Substitutions in a nanobody designed against Xenopus intestinal fatty acid-binding protein

The target was the intestinal fatty acid-binding protein of Xenopus, with the sequence: MAFDGTWKVDRSENYEKFMEVMGVNIVKRKLGAHDNLKVIIQQDGNNFTVKESSTFRNIEIKFTLAQPFEYSLADGTELNGAWFLQDNQLLGTFTRKDNGKVLQTTRQIIGDELVQTYEYEGTESKRIFKRG

The starting binder, a nanobody numbered sequentially along its chain, was: QVQLQESGGGLVQAGGSLRLSCAGSGRTPRIYAMAWFRQAPGKEREFVSSIFWRYGRPVYRDSVKGRFTIARDNAANAVYLQMNSLKPEDTAVYYCAADFDADDDAYWGQGTQVTVSS

Computed backbone of the complex, before any changes:
């Protein structure tokens, strides 16, 4: 499937500002900004398994498209939401449990790169991954 | 309120080494991460290195990679910064910072002066 494989973060745009708007403290922001995040994605029909390896943690996330699930960001922010697949793009909409505000995120293959976007409270960010 | 204490700063010639230490008070909360920042006169405080406490994974700014090593001591609730091959541009006040599980705010030490002479 198009998203399947091992992806390593190559570069980010506006990510530290995004984390600041999300309320992440400066110690965590610096950890995140210099993180060598790796994700391994496996898709089987509507079921995804995503393994994340980062400075913060090694976790495995399983979700089914269109089915809500709970997810904790590395800084401890608790989210509830779902992923959807439209036009070969993963679209994620997640609500923060602590304040009810919405994080919107996407994953898309552009060329040979996985581009993940984030939008929160008017701030946009990108993290761009290469196959590794 | 938690208090961080840095030590190990001083005057050293270029090419030399220093080891900085930072520890919290004896009743510190559970540590999530600790970090070193530095500030030269007239400049903004800049990130040097950090360590995520659970896995011990370090992160370094590019200009110190290969020269500086951050390490943790779980038993002492302390973090260390071994600084080798020091350069005059490393001259700054070095600050310890901590992120504790029970609190969303970063906590700062008072700083320790590092001066590298040419």
């Amino acid at each position: 499937m198009a998203f399947d494989g091992t992806w390593k973060v190559d570069r980010s745009e506006n990510y530290e500002k995004f984390m600041e708007v999300m309320g992440v403290n400066i110690v965590k922001r610096k950890l995140g900004a210099h993180d060598n995040l790796k994700v391994i994605i496996q898709q089987d029909g509507n079921n995804f398994t995503v393994k994340e390896s980062s400075t913060f943690r090694n976790i495995e996330i399983k979700f089914t498209l269109a089915q809500p699930f709970e997810y904790s960001l590395a800084d401890g922010t608790e989210l509830n939401g779902a992923w959807f697949l439209q036009d070969n793009q993963l679209l994620g909409t997640f609500t923060r449990k602590d304040n009810g505000k919405v994080l919107q995120t996407t994953r898309q293959i552009i060329g040979d790169e996985l581009v993940q976007t984030y939008e929160y409270e008017g701030t946009e960010s990108k993290r761009i991954f290469k196959r590794g | 309120q938690v208090q961080l204490q840095e030590s190990g700063g001083g005057l050293v010639q270029a090419g030399g080494s220093l080891r900085l230490s930072c520890a919290g008070s004896g009743r510190t909360p559970r540590i999530y991460a600790m970090a070193w920042f530095r500030q030269a006169p007239g400049k903004e405080r800049e990130f040097v290195s950090s360590i995520f406490w659970r896995y011990g994974r370090p992160v370094y700014r590019d200009s110190v990679k290969g020269r500086f090593t951050i390490a943790r001591d779980n038993a002492a609730n302390a973090v260390y910064l071994q600084m080798n091959s020091l350069k005059p541009e490393d001259t700054a006040v070095y600050y310890c910072a901590a992120d504790f599980d029970a609190d969303d705010d970063a906590y700062w030490g008072q700083g320790t002066q590092v001066t590298v002479s040419s």

All structures and outcomes described here came from computer prediction, and none was measured in an experiment.

The first mutant combined Y32F, R57L and D99I. In the starting binder, Y32 lay against target K28 and hydrogen-bonded to the A74 backbone, while R57 bonded to the target S54 backbone and touched T55. Binder D99 formed a salt bridge with target K28, hydrogen-bonded to N25 and contacted V27. Swapping these in gave a weaker predicted binder, so the starting design remained the template, the best design so far. No reliable pose emerged. All three substitutions removed polar bonding groups, which may explain the loss.

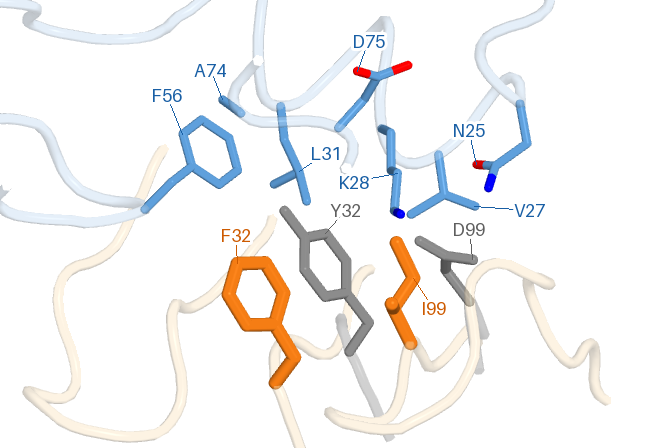
Binder D99I and Y32F near target N25, V27, K28 and A74, with old side chains gray, new ones orange and target residues blue. These views use one predicted model apiece and draw its polar contacts as dashes; the discussion ignores those that don't recur across predictions.

The next mutant carried A98V and D99N in CDR3, where A98 grazed target V27 and D99 paired with K28. Once these were made, the binder was predicted to grip far more loosely than the template. Its placement was uncertain. Asparagine lacks the charge for a salt bridge, although the bulkier valine could also have been responsible.

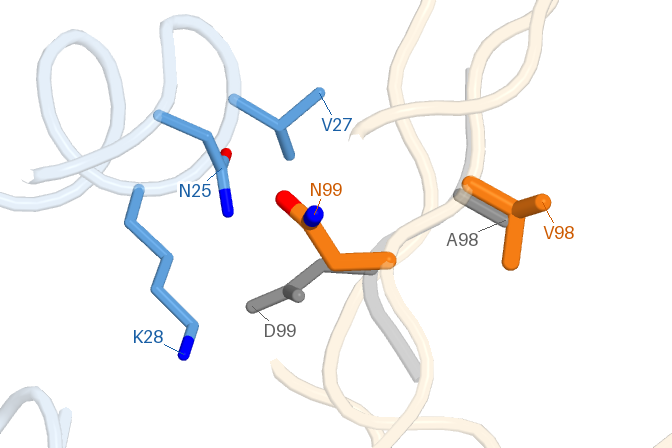
Binder D99N and A98V with target N25, V27 and K28.

A35Y, R57Q and D104N were tested together. Binder A35 rested on target V27, R57 engaged S54 and T55, and the D104 backbone hydrogen-bonded to N25. After these substitutions, predicted binding was much looser, and the template was kept. The mutant could not be positioned reliably. Tyrosine may have been too large for the space beside target V27, but its effect was not isolated.

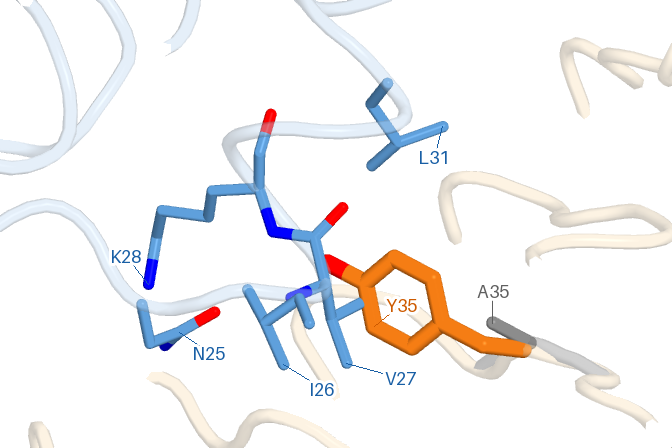
Binder A35Y near target N25, I26, V27, K28 and L31, with the mutant laid onto the earlier design's pose.

Y32D was paired with V59Q. Binder Y32 contacted target K28 and A74, and V59 in CDR2 touched L31, H34 and T55. The pair produced essentially unaltered predicted binding and was not carried forward. D32 only brushed target K28, while Q59 stayed against L31 and H34 and hydrogen-bonded to the L31 backbone. Gains and losses may have cancelled.

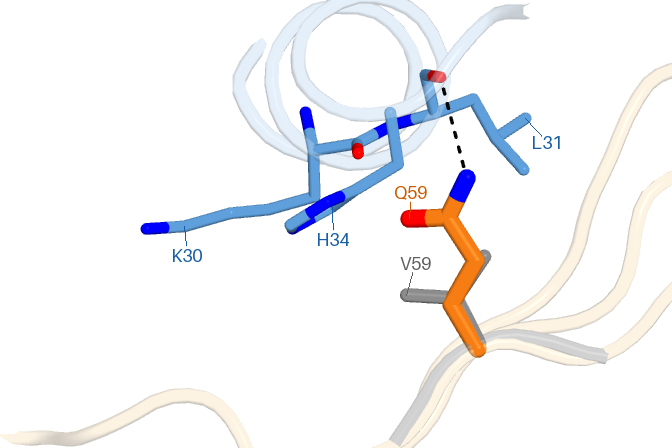
Binder V59Q with target K30, L31 and H34, the old binder laid onto the new pose.

F52Y added a hydroxyl to a CDR2 ring that lay against target T55 and F56. With it introduced, predicted affinity held steady, and the template was unchanged. Y52 contacted target L31 and F56 but formed no hydrogen bond, suggesting that the hydroxyl offered little on this largely nonpolar patch.

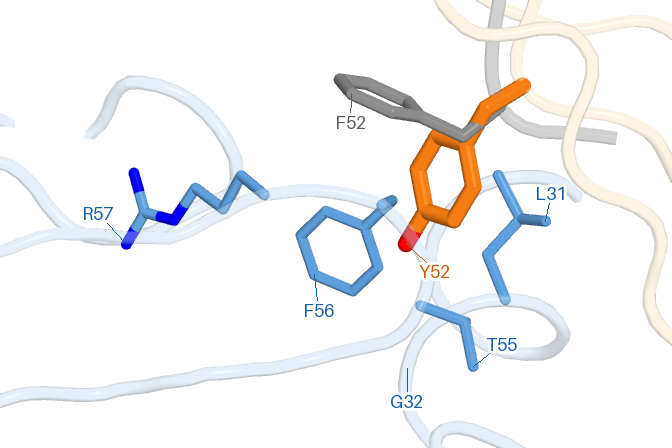
Binder F52Y with target L31, T55, F56 and R57.

Y32D was next combined with Y55W. Binder Y32 met target K28 and A74, and Y55 leaned on target F56 and R57. Swapping in both left a binder predicted to behave much like the template, which was retained. D32 formed a salt bridge with target K28, but W55 only skimmed T55, F56 and R57, and binder F52 lost contact with T55. The new charge pair may have been offset by poorer packing.

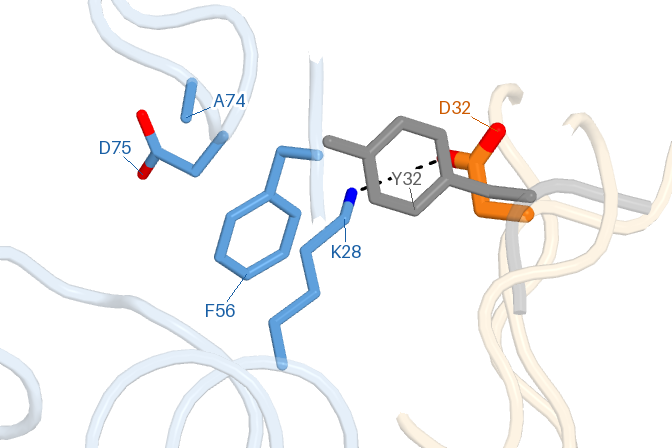
Binder Y32D with target K28, F56, A74 and D75.

R57K and A106P followed. Binder R57 bonded to the target S54 backbone and touched T55, while A106 in CDR3 made only glancing contact with N25, I26 and V27. Once both were made, the binder was expected to grip more tightly, and this mutant became the template. K57 kept the T55 contact without the hydrogen bond, and P106 settled against target N25 and V27. Proline may have filled space and stiffened the loop, although neither substitution was tested alone.

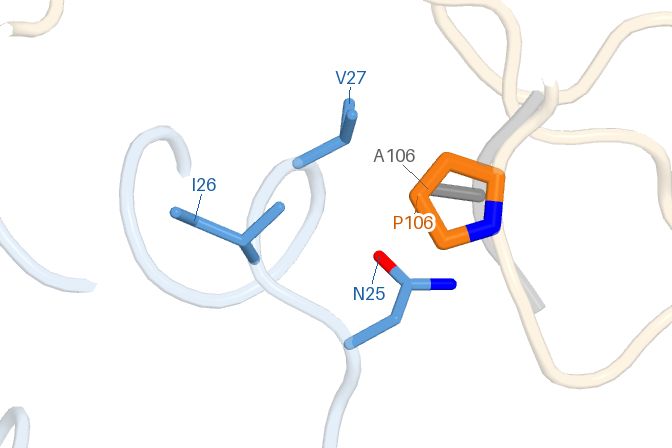
Binder A106P with target N25, I26 and V27.

S50F enlarged a small CDR2 residue that contacted target L31. After this substitution, the binder was predicted to bind far more loosely, and S50 was kept. No dependable pose was obtained. Serine already reached the target, so a phenyl ring probably had no room despite the hydrophobic neighbour.

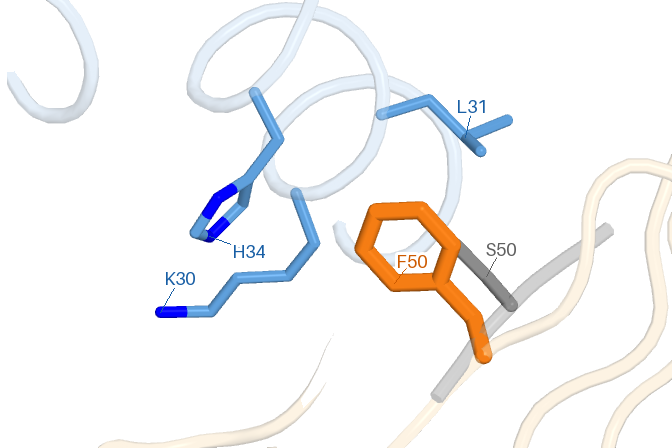
Binder S50F with target K30, L31 and H34.

Y32N was tested alone. In the template, Y32 lay against target K28 and F56 and bonded to the A74 backbone. The substitution produced no clear change in predicted binding and was not adopted. N32 scarcely reached target K28. Binder F52 gained contact with L31, while binder F37, V59 and P106 lost contact with target K30, L31 and V27, respectively. The tyrosine thus appeared dispensable.

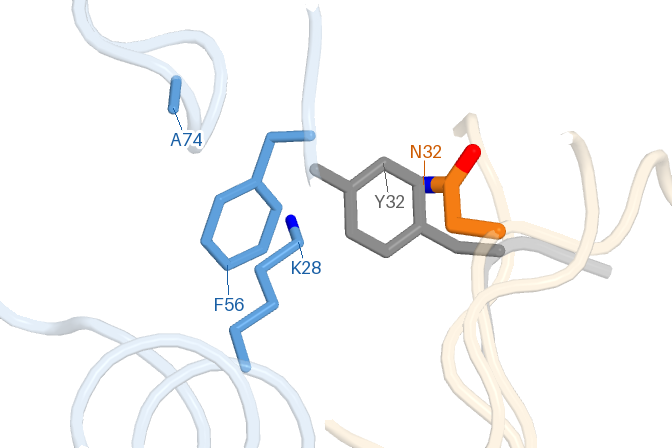
Binder Y32N with target K28, F56 and A74.

Another mutant combined A35L, A97S and D99N. Binder A35 rested on target V27, A97 grazed it, and D99 engaged N25, V27 and K28. With these introduced, predicted affinity fell sharply, and the template stood. The pose was unresolved. Crowding at position 35 and loss of the charge at 99 were both plausible causes, echoing earlier mutants, but could not be separated from each other or from A97S.

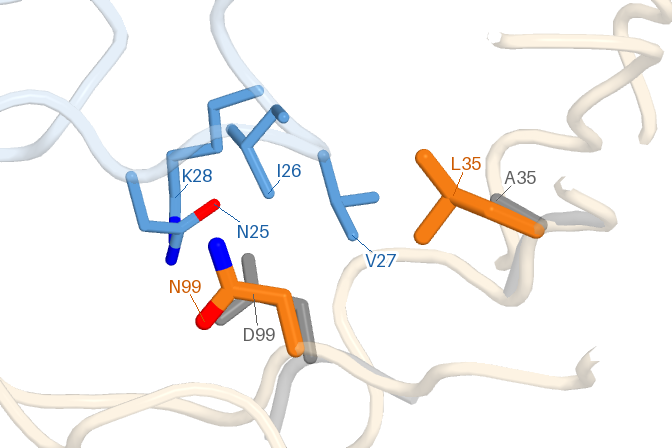
Binder D99N and A35L near target N25, I26, V27 and K28, with the mutant laid onto the earlier design's pose.

F52V replaced the ring that contacted target T55 and F56 with a small branched side chain. Swapping it in gave a stronger predicted binder, which became the template. V52 kept both contacts and added target L31. Binder Y55 regained contact with target F56 and R57, and the binder K57 backbone hydrogen-bonded to T55. The smaller residue probably let CDR2 sit closer than either aromatic ring had.

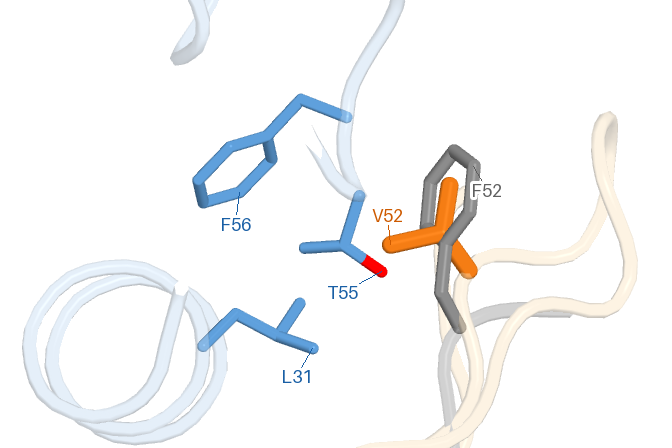
Binder F52V with target L31, T55 and F56.

Y32N, A33G and V52L were then made together. Binder Y32 contacted target K28, F56 and A74, A33 brushed V27 and L31, and V52 touched L31, T55 and F56. Once these were in place, the modelled grip was tighter, and all three entered the template. The pose shifted. N32 touched target F56 and bonded through its backbone to T55, G33 grazed L31, and L52 lay against L31 and T55. Binder K57 gained hydrogen bonds to target N36 and the H34 backbone. Binder F37 moved from target K30 to V27, while A35 and F47 lost V27 and H34, respectively. Because Y32N alone had been neutral on an earlier template, the gain probably involved the other substitutions or the combined repositioning.

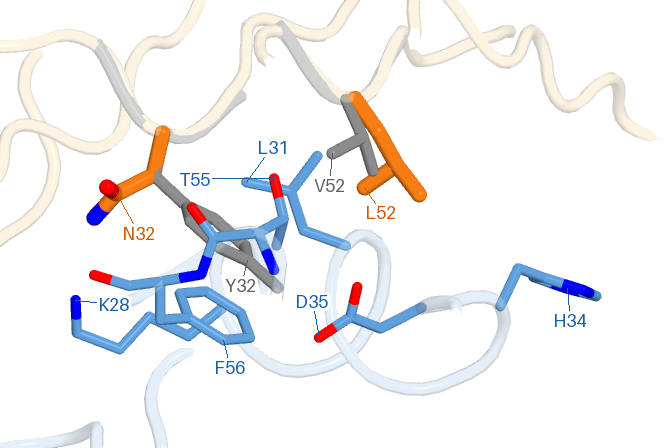
Binder V52L and Y32N with target K28, L31, H34, T55 and F56, the old binder laid onto the new pose.

The next mutant carried N32Q, L52M and D104S. Binder N32 engaged target T55 and F56, L52 touched L31 and T55, and the D104 backbone bonded to N25. After these substitutions, predicted binding was far looser, and the template was retained. Q32 bonded to target K28 instead of T55, M52 additionally reached F56, and S104 preserved the backbone bond. Binder A97 and W108 lost target V27, and D99 exchanged L31 for V27. The longer side chains at 32 and 52 may have disturbed the fit, though no single cause was established.

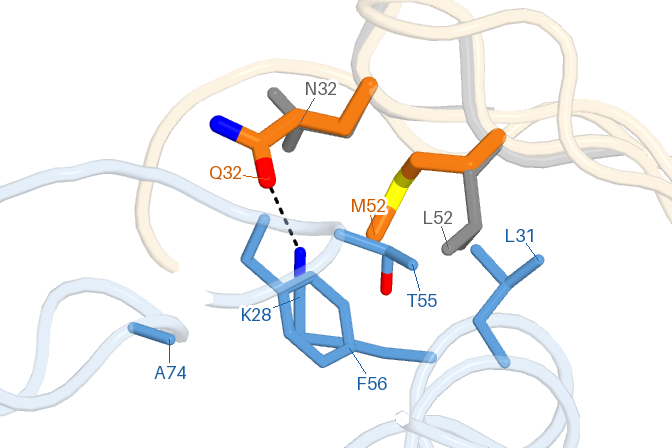
Binder L52M and N32Q with target K28, L31, T55 and F56, the old binder laid onto the new pose.

Y55S truncated a binder tyrosine that now only skimmed target N36 and S53. It produced much the same predicted binding, and Y55 was kept. S55 made no consistent contact with the target, suggesting that the ring contributed little in this pose.

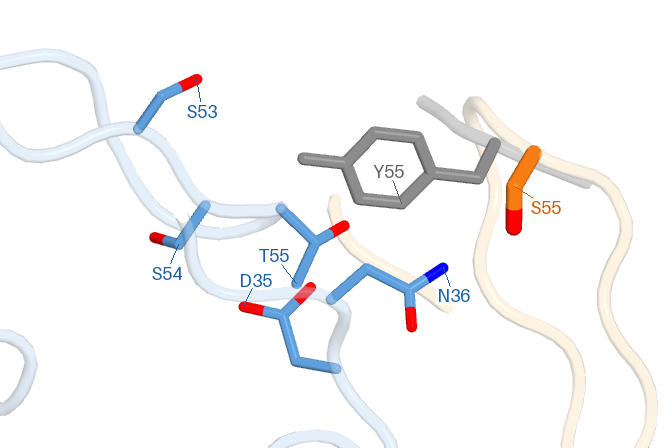
Binder Y55S with target D35, N36, S53, S54 and T55.

Y55K placed a positive charge at the same position, where tyrosine brushed target N36 and S53. With it introduced, predicted affinity fell, and the template was unchanged. K55 just reached target T55. Since serine was tolerated, lysine's charge or length was a likelier cause than loss of the ring, but the contacts did not explain the result.

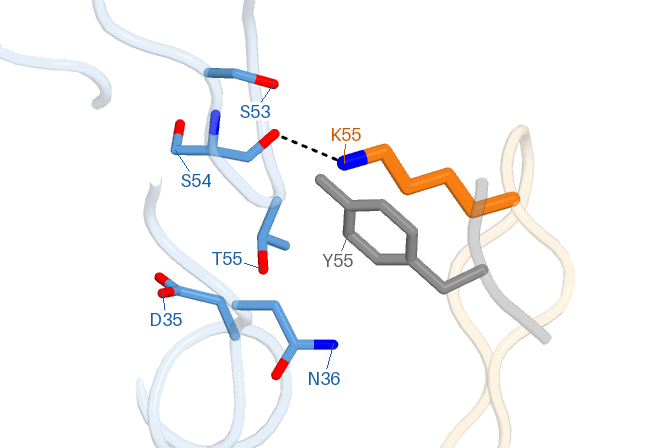
Binder Y55K with target D35, N36, S53, S54 and T55.

V59A shortened a binder side chain that rested on target H34. Swapping it in yielded a stronger predicted binder and a new template. A59 kept the H34 contact, while binder L52 gained contact with target D35 and K57 packed against N36. Less bulk may have allowed a closer approach in this pose, although glutamine had been accommodated before the shift, alongside Y32D.

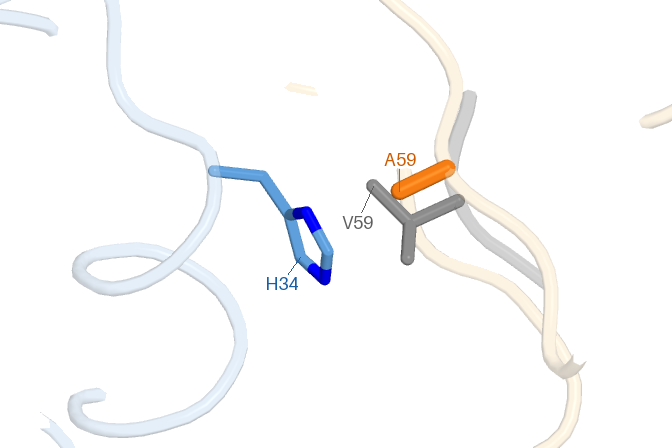
Binder V59A with target H34.

I51L was combined with D99L. Binder I51 grazed target L31, and D99 contacted K28 and L31 and formed the salt bridge with K28. Once both were made, the predicted grip was far looser, and the template was kept. L51 still only grazed L31, while L99 touched target K28, L31 and F56. The binder A102 backbone gained a bond to K28, but D104 lost its bond to N25 and Y55 its contact with N36. Hydrophobic packing apparently could not replace the salt bridge, although an effect of I51L was not excluded.

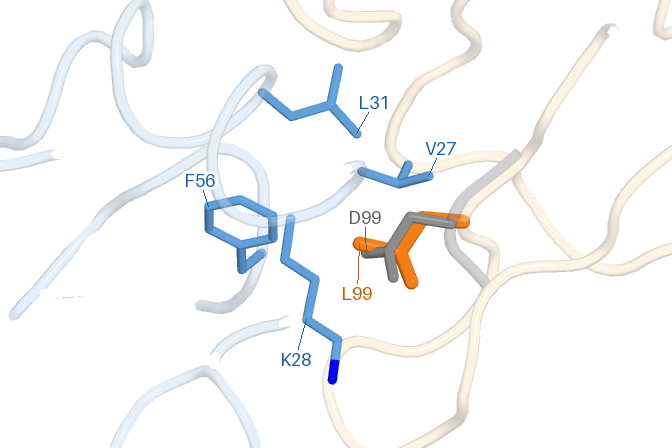
Binder D99L with target V27, K28, L31 and F56.

The best design was the V59A template, which differed from the start by Y32N, A33G, F52L, R57K, V59A and A106P. It had a confidently modelled interface and was predicted to bind far better than the starting binder. Its sequence was: QVQLQESGGGLVQAGGSLRLSCAGSGRTPRINGMAWFRQAPGKEREFVSSILWRYGKPAYRDSVKGRFTIARDNAANAVYLQMNSLKPEDTAVYYCAADFDADDDPYWGQGTQVTVSS

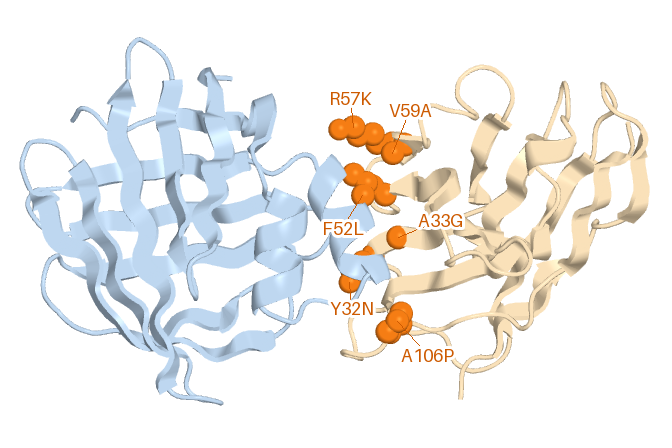
The final complex, with the target pale blue, the binder pale orange and side chains differing from the start as orange spheres.

Overall, the predictions favored a close, largely nonpolar fit against the target helix, bordered by polar contacts. Binder F37, F47, A97, P106 and W108 together covered target I26, V27 and K30, and the D104 backbone bonded to N25. Aspartate at binder position 99, paired with target K28, appeared important: every mutant lacking it was predicted to bind more weakly, although each carried other substitutions.

In CDR2, the predictions favored valine over an aromatic ring at 52, and then leaucine's branched chain together with N32 and G33, facing target L31 and T55. They favored alanine at 59 against target H34, and the final pose used lysine at 57 to bond to H34 and N36. Binder R30 and N32 bonded to target T55, and R54 to target S54 and N58. The predictions disfavored phenylalanine at binder position 50, lysine at 55 and, on evidence from combined substitutions only, bulky residues at 35 and the set N32Q, L52M and D104S.